# Side-chain replacements in a minibinder against reactive intermediate/imine deaminase

A lone phenylalanine stood out at the chosen site on reactive intermediate/imine deaminase, on a helix that also presented a valine, an arginine and a glutamate. Largely polar loops and part of another helix completed the site.

Target sequence: MKKAVIRTEKGFLSPSPLSQAVRAGGLIFISGQVPVDSKTRQVVSEEFAVQTRFVLESLKGIMDAAGGSLSQIVKTTVFLTDMSRFEEMNQIYREYFPEEPPARTCIGVKELPRKSQVEMEAIALE

Starting binder, 77 residues: SEDEVALYQFKLLARIISEDAVKNAKSKEELKKALRDANSIKARFKAYNADISKEMLKEAIKAMEKAAEKIEKKLNS

The binder's first helix lay across target F54 and its neighbours, while its second helix and the following loop met the target stretch from K39 to E47. Every structure and effect described here was computed, not measured. Each trial was made on the best design so far, called the reference, and compared with it.

## Trial 1: A6M + I16V

In the first helix, binder A6 only grazed target K39, whereas I16 rested against target V50, R53, F54 and E57. The variant was predicted to bind far worse. M6 leaned on target K39, but V16 kept only V50 and R53, and binder D37 lost its hydrogen bond to target S45. The cost could not be assigned to either replacement alone.

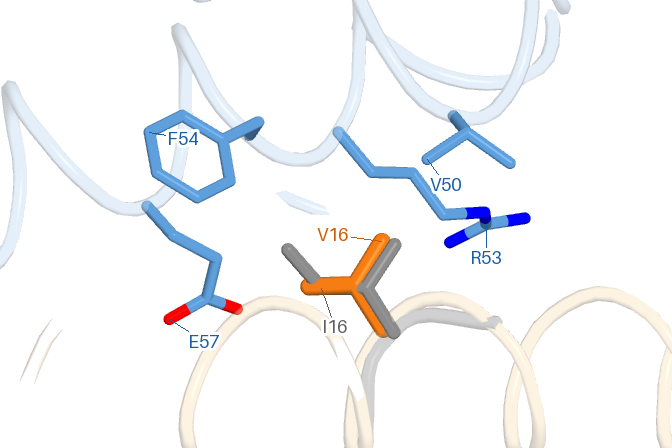
Binder I16V beside target V50, R53, F54 and E57, with the old side chain gray, the new one orange and target residues blue. These views use one predicted model apiece and draw its polar contacts as dashes; the description keeps to bonds found in a majority of the models.

## Trial 2: L13Y + K23R

Binder L13 sat against target V44 and F54, and K23, further along the first helix, formed a salt bridge with target E95. Predicted binding was far worse, and the binder could not be placed reliably. Tyrosine may have been too bulky or polar for the leucine's hydrophobic niche, although K23R could also have contributed.

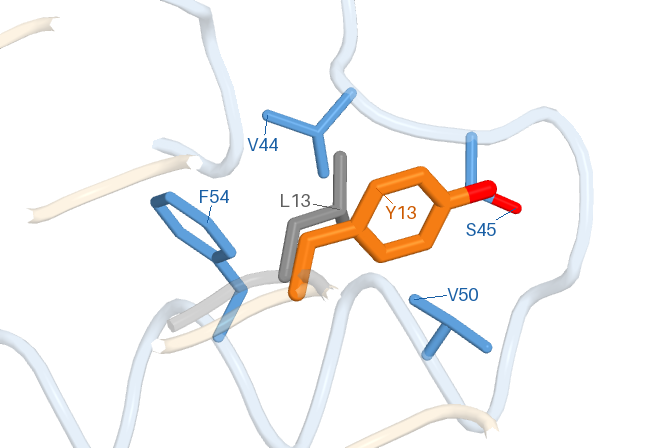
Binder L13Y with target V44, S45, V50 and F54.

## Trial 3: Y8M + D37E

Binder Y8 lay along target E9 and K10, while D37 on the second helix hydrogen-bonded to target S45. This pair was predicted to bind worse. Both new residues kept those partners, and only the packing of binder K33 against target E47 disappeared, so the contacts explained little.

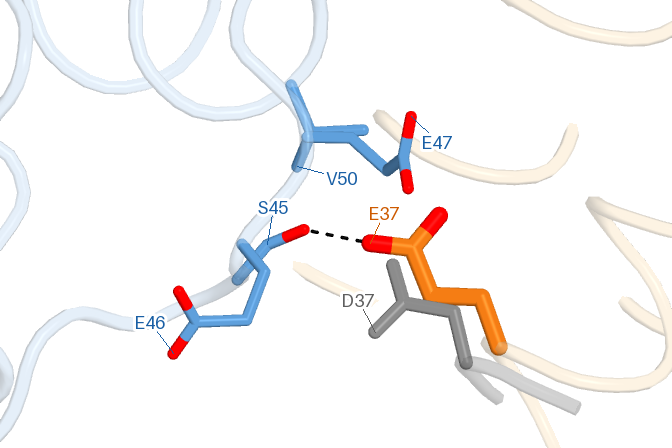
Binder D37E near target S45, E46, E47 and V50.

## Trial 4: E2D + N49M

Both binder residues touched target K39, E2 from the start of the first helix and N49 from a loop, where it also made a hydrogen bond. The prediction was for worse binding. D2 had no lasting contact, and M49 touched the lysine without the hydrogen bond. Shorter reach and the missing amide plausibly left target K39 less well held.

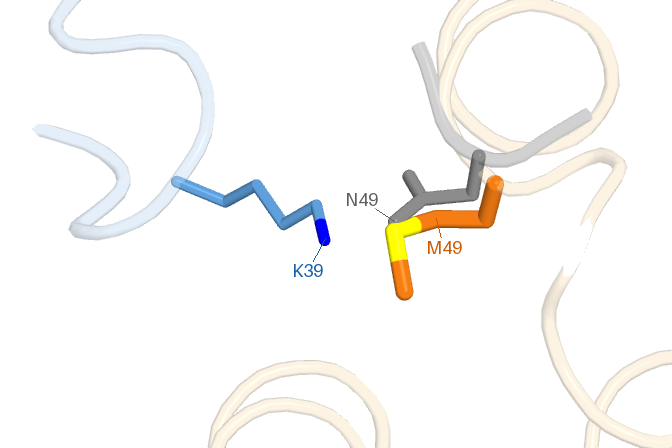
Binder N49M beside target K39.

## Trial 5: R15N + D20G

Binder R15 and D20 formed salt bridges from the first helix to target E57 and R53, respectively. With both replaced, the design was predicted to bind worse. The two bridges vanished, as did the one between binder K23 and target E95. Lost charge pairing was a likely cause, and glycine may also have loosened the helix.

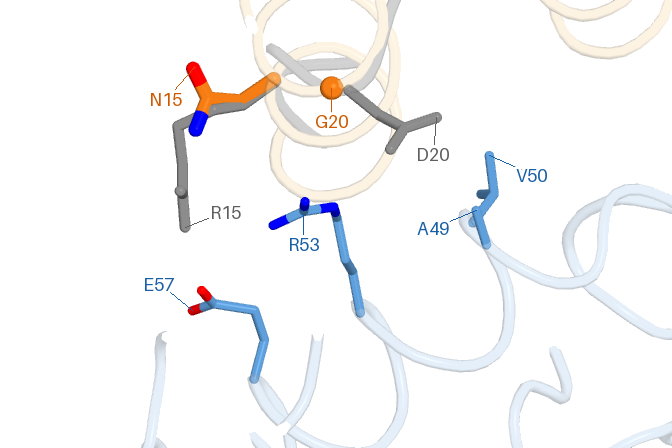
Binder D20G and R15N with target A49, V50, R53 and E57.

## Trial 6: V5A + D20H

Binder V5 touched target E9 and L13, and D20 was paired with target R53. The variant was predicted to bind better and became the reference. A5 retained only target E9, while H20 lay against target A49 and R53 and hydrogen-bonded to the arginine. A ring offering both surface and a polar bond may have outweighed the salt bridge, though the helix-friendly alanine could have shared the credit.

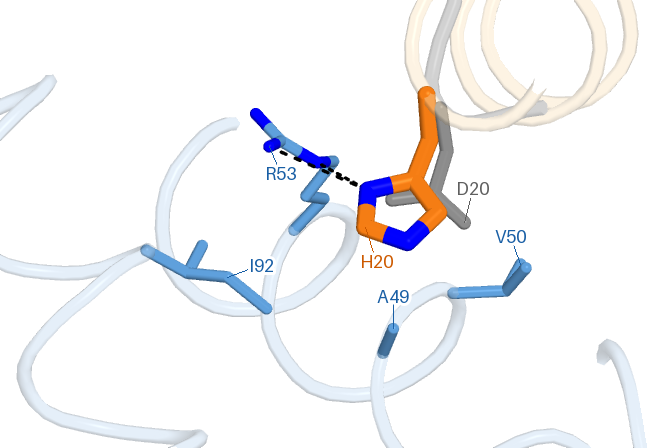
Binder D20H among target A49, V50, R53 and I92.

## Trial 7: R15Y + K33G

Binder R15 paired with target E57, and K33 on the second helix paired with target E47. Modelled binding became far worse. Neither new residue held a contact, and the bridge from binder K23 to target E95 was lost too. These acidic target residues seemed to favor positive partners, although glycine in a helix may have carried its own cost.

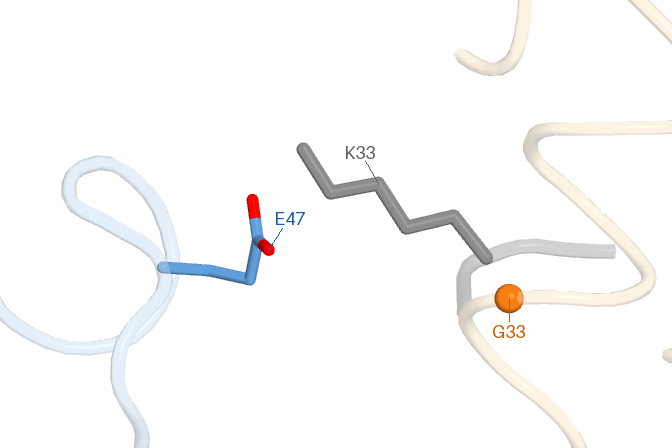
Binder K33G opposite target E47.

## Trial 8: L12V + I16V

Binder L12 and I16, a helical turn apart, both touched target F54 and E57, with I16 also covering target V50 and R53. The variant was predicted to bind about as well as the reference, which stayed in place. V12 kept its partners, V16 held only target R53, and binder H20 reached target I92, perhaps compensating. Valine at position 16 was thus tolerable here, suggesting that A6M or the different background mattered in trial 1.

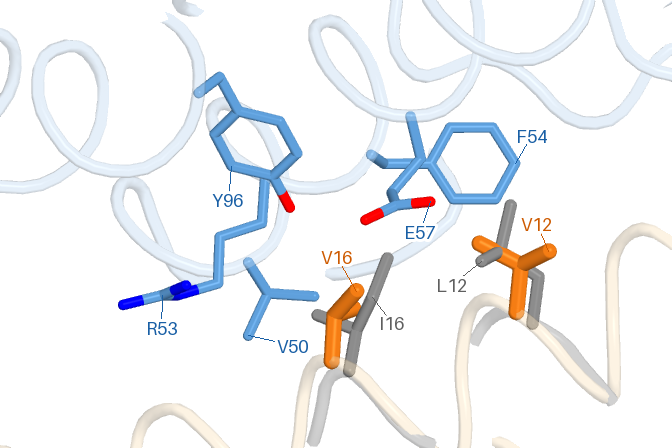
Binder I16V and L12V with target V50, R53, F54, E57 and Y96.

## Trial 9: E2L + R44K

Binder E2 lay against target K39, and R44 on the second helix hydrogen-bonded to the backbone of target V44. Better binding was predicted, and both replacements were carried forward. L2 covered target S38 and K39, binder A6 met target K39, and binder Q9 gained a hydrogen bond to the backbone of target V36. Binder K44 made no stable contact, and binder D37 released target S45. A closer fit of the first helix against the target loop may have outweighed those losses.

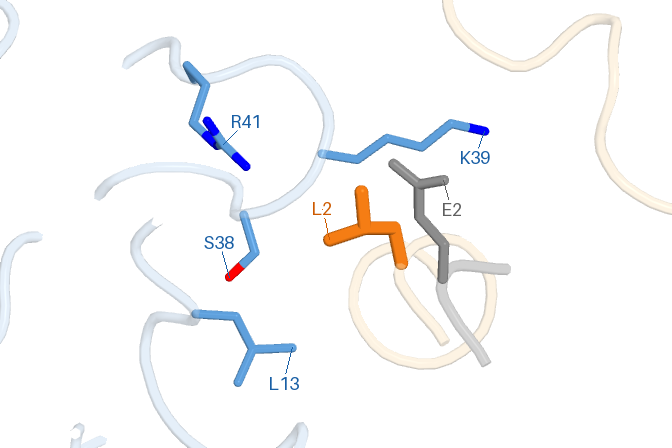
Binder E2L near target L13, S38, K39 and R41.

## Trial 10: I16E + D51N

Binder I16 covered target V50, R53 and F54, and loop residue D51 formed a salt bridge with target K39. The design was predicted to bind far worse, with no dependable arrangement of the complex. Burying a carboxylate against valine and phenylalanine was probably costly, though D51N also removed a charge partner for the lysine.

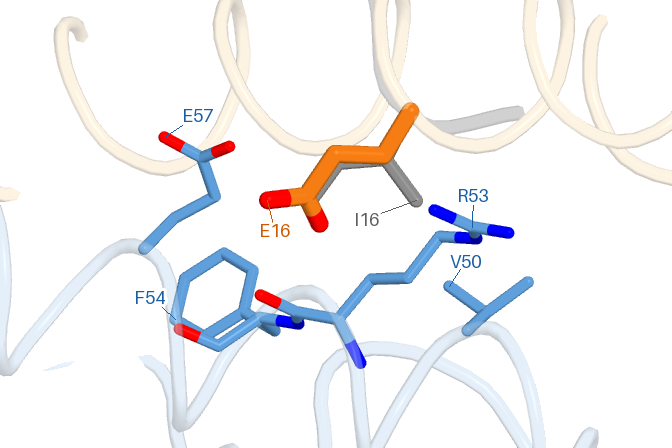
Binder I16E, laid onto the earlier design's pose, with target V50, R53, F54 and E57.

## Trial 11: D3L + A5I

Early in the first helix, binder D3 paired with target K39 and A5 touched target E9. Together the replacements gave worse predicted binding. I5 reached target L13, but L3 made no lasting contact, binder L2 left target S38 and K39, and binder S1 lost its backbone hydrogen bond to target E9. The missing salt bridge or the added bulk may have displaced the helix tip.

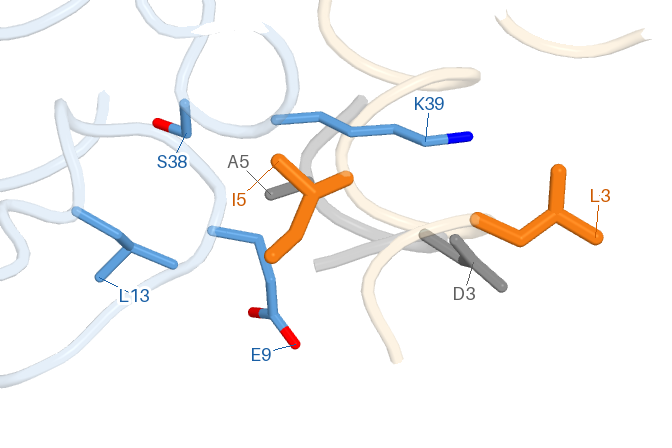
Binder A5I and D3L with target E9, L13, S38 and K39.

## Trial 12: R15T + D51L

Binder R15 and D51 made salt bridges with target E57 and K39, respectively. This variant was predicted to bind worse. Neither threonine nor leucine engaged the target, and the other contacts were unchanged, pointing to the loss of one or both charge pairs as the likely cause.

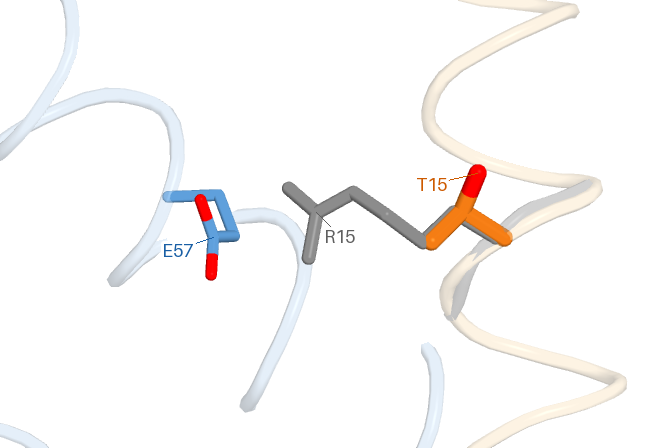
Binder R15T opposite target E57.

## Trial 13: N24H + K33R

Binder N24, late in the first helix, only brushed target R53, while K33 paired with target E47. The result was predicted to bind better and became the new reference. H24 hydrogen-bonded to target R53 and E95, R33 kept the salt bridge while also lying against E47, and binder D37 regained its bond to target S45. Both larger side chains plausibly reached their polar partners more fully, but their contributions were not separated.

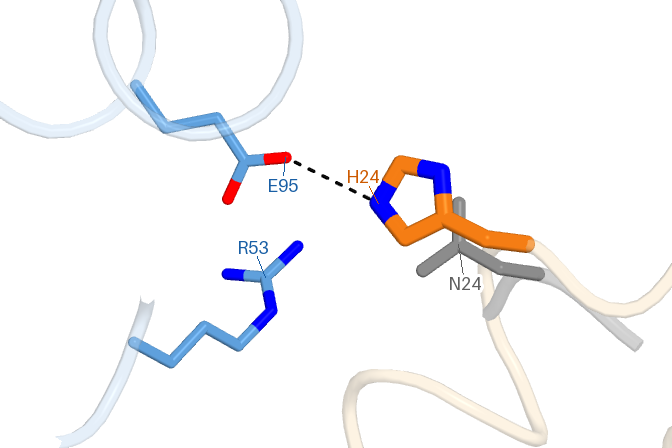
Binder N24H with target R53 and E95.

## Trial 14: D3N + E4D

Binder D3 formed a salt bridge with target K39, and E4 touched target E9 despite their like charges. Predicted binding was essentially unchanged, so the reference was kept. N3 hydrogen-bonded to target K39, and D4 stayed against E9. A neutral polar partner for the lysine appeared sufficient at position 3.

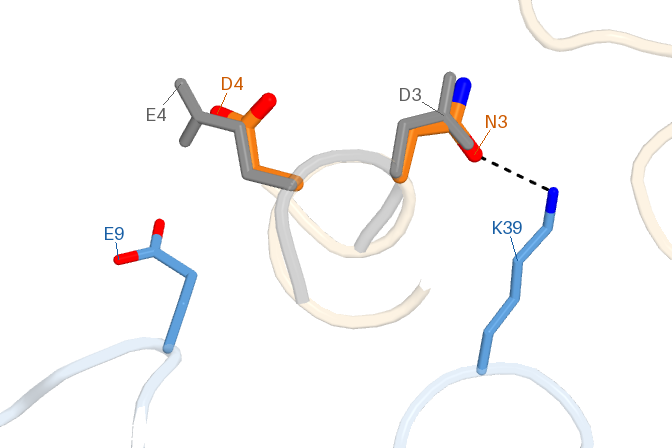
Binder E4D and D3N beside target E9 and K39.

## Trial 15: E4D + N39H

Binder E4 rested on target E9, whereas binder N39 on the second helix had no regular target partner. The pair was predicted to bind worse. D4 stayed near the charge of target E9 without packing against it, H39 remained unengaged, and binder Y48 lost a hydrogen bond to target Q42. Because E4D had been tolerated alongside D3N, an indirect effect of N39H was possible, but the contacts did not settle this.

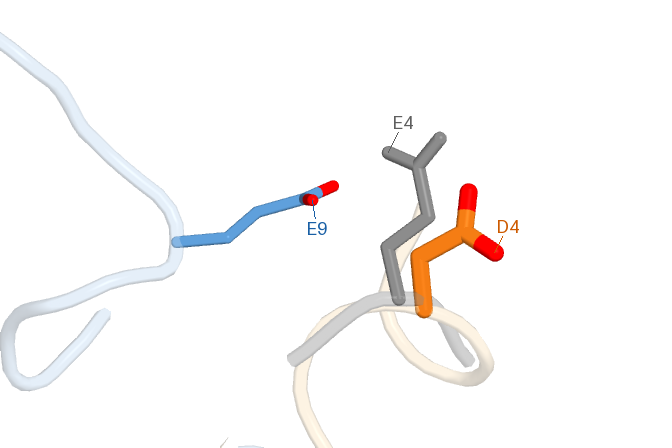
Binder E4D beside target E9.

## Trial 16: E4Q + Y8N

Binder E4 and Y8 lay against target loop residues E9 and K10, respectively. Far worse binding was predicted. Q4 and N8 only skimmed target E9, binder L2 lost target S38, and binder Y48 lost its bond to target Q42. Any relief from charge repulsion was apparently outweighed by lost packing, perhaps that of the aromatic ring.

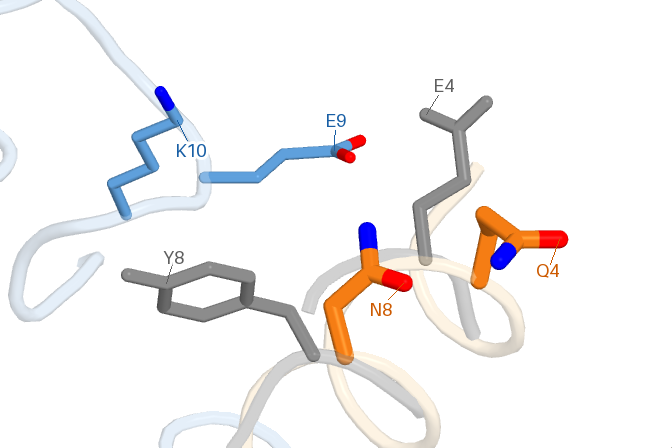
Binder Y8N and E4Q with target E9 and K10.

## Trial 17: A5K + H20E

Binder A5 touched target E9, while H20 lay against target A49, R53 and I92 and hydrogen-bonded to R53. This design was predicted to bind far worse. E20 formed a salt bridge with target R53 but left I92, and K5 reached target L13 as binder L2, E4 and A6 each lost a contact. As in trial 6, a small residue at position 5, a ring at position 20, or both seemed preferable.

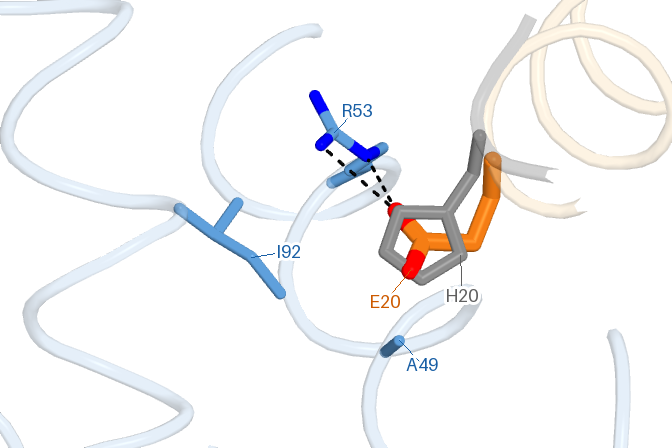
Binder H20E among target A49, R53 and I92.

## Trial 18: L2Q + L13D

Binder L2 covered target S38 and K39, and binder L13 nestled against target V44 and F54. Computed binding was far worse, and no trustworthy placement emerged. Aspartate in that hydrophobic niche was a likely cause, consistent with trial 2, although L2Q was not tested alone.

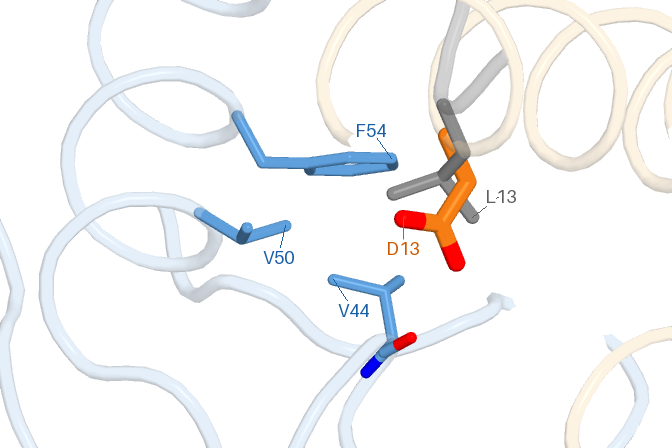
Binder L13D with target V44, V50 and F54.

## The final design and what the target favored

The best design came from trial 13 and carried E2L + V5A + D20H + N24H + K33R + R44K. It was predicted to bind far better than the start, with a confidently modelled interface.

Final sequence: SLDEAALYQFKLLARIISEHAVKHAKSKEELKRALRDANSIKAKFKAYNADISKEMLKEAIKAMEKAAEKIEKKLNS

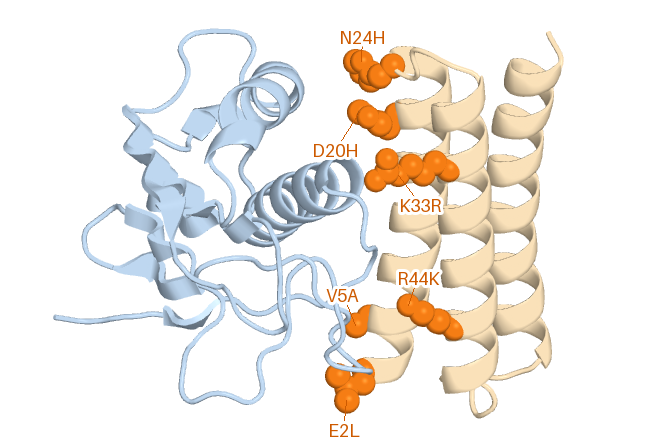
The whole final complex, with the target pale blue, the binder pale orange and side chains that differ from the start as orange spheres.

Since replacements came in pairs, preferences at single positions remained inferences. The predictions favored a hydrophobic core of binder L12, L13, I16 and I17 over target V44, V50 and F54. Around it they favored histidines at binder positions 20 and 24 beside target R53, and positive side chains at 15 and 33 facing target E57 and E47. Along the target loops, the preferred binder had leucine at position 2, a small residue at 5 and tyrosine at 8. Binder Q9 hydrogen-bonded to target S38, and acidic or amide groups at binder positions 3, 49 and 51 surrounded target K39.

The predictions disfavored designs with an acid at binder position 13 or 16, tyrosine at 13, a large side chain at 5 or a small polar one at 8. They also argued against giving up the salt bridges around the core, unless the new residue kept a hydrogen bond to the same target partner.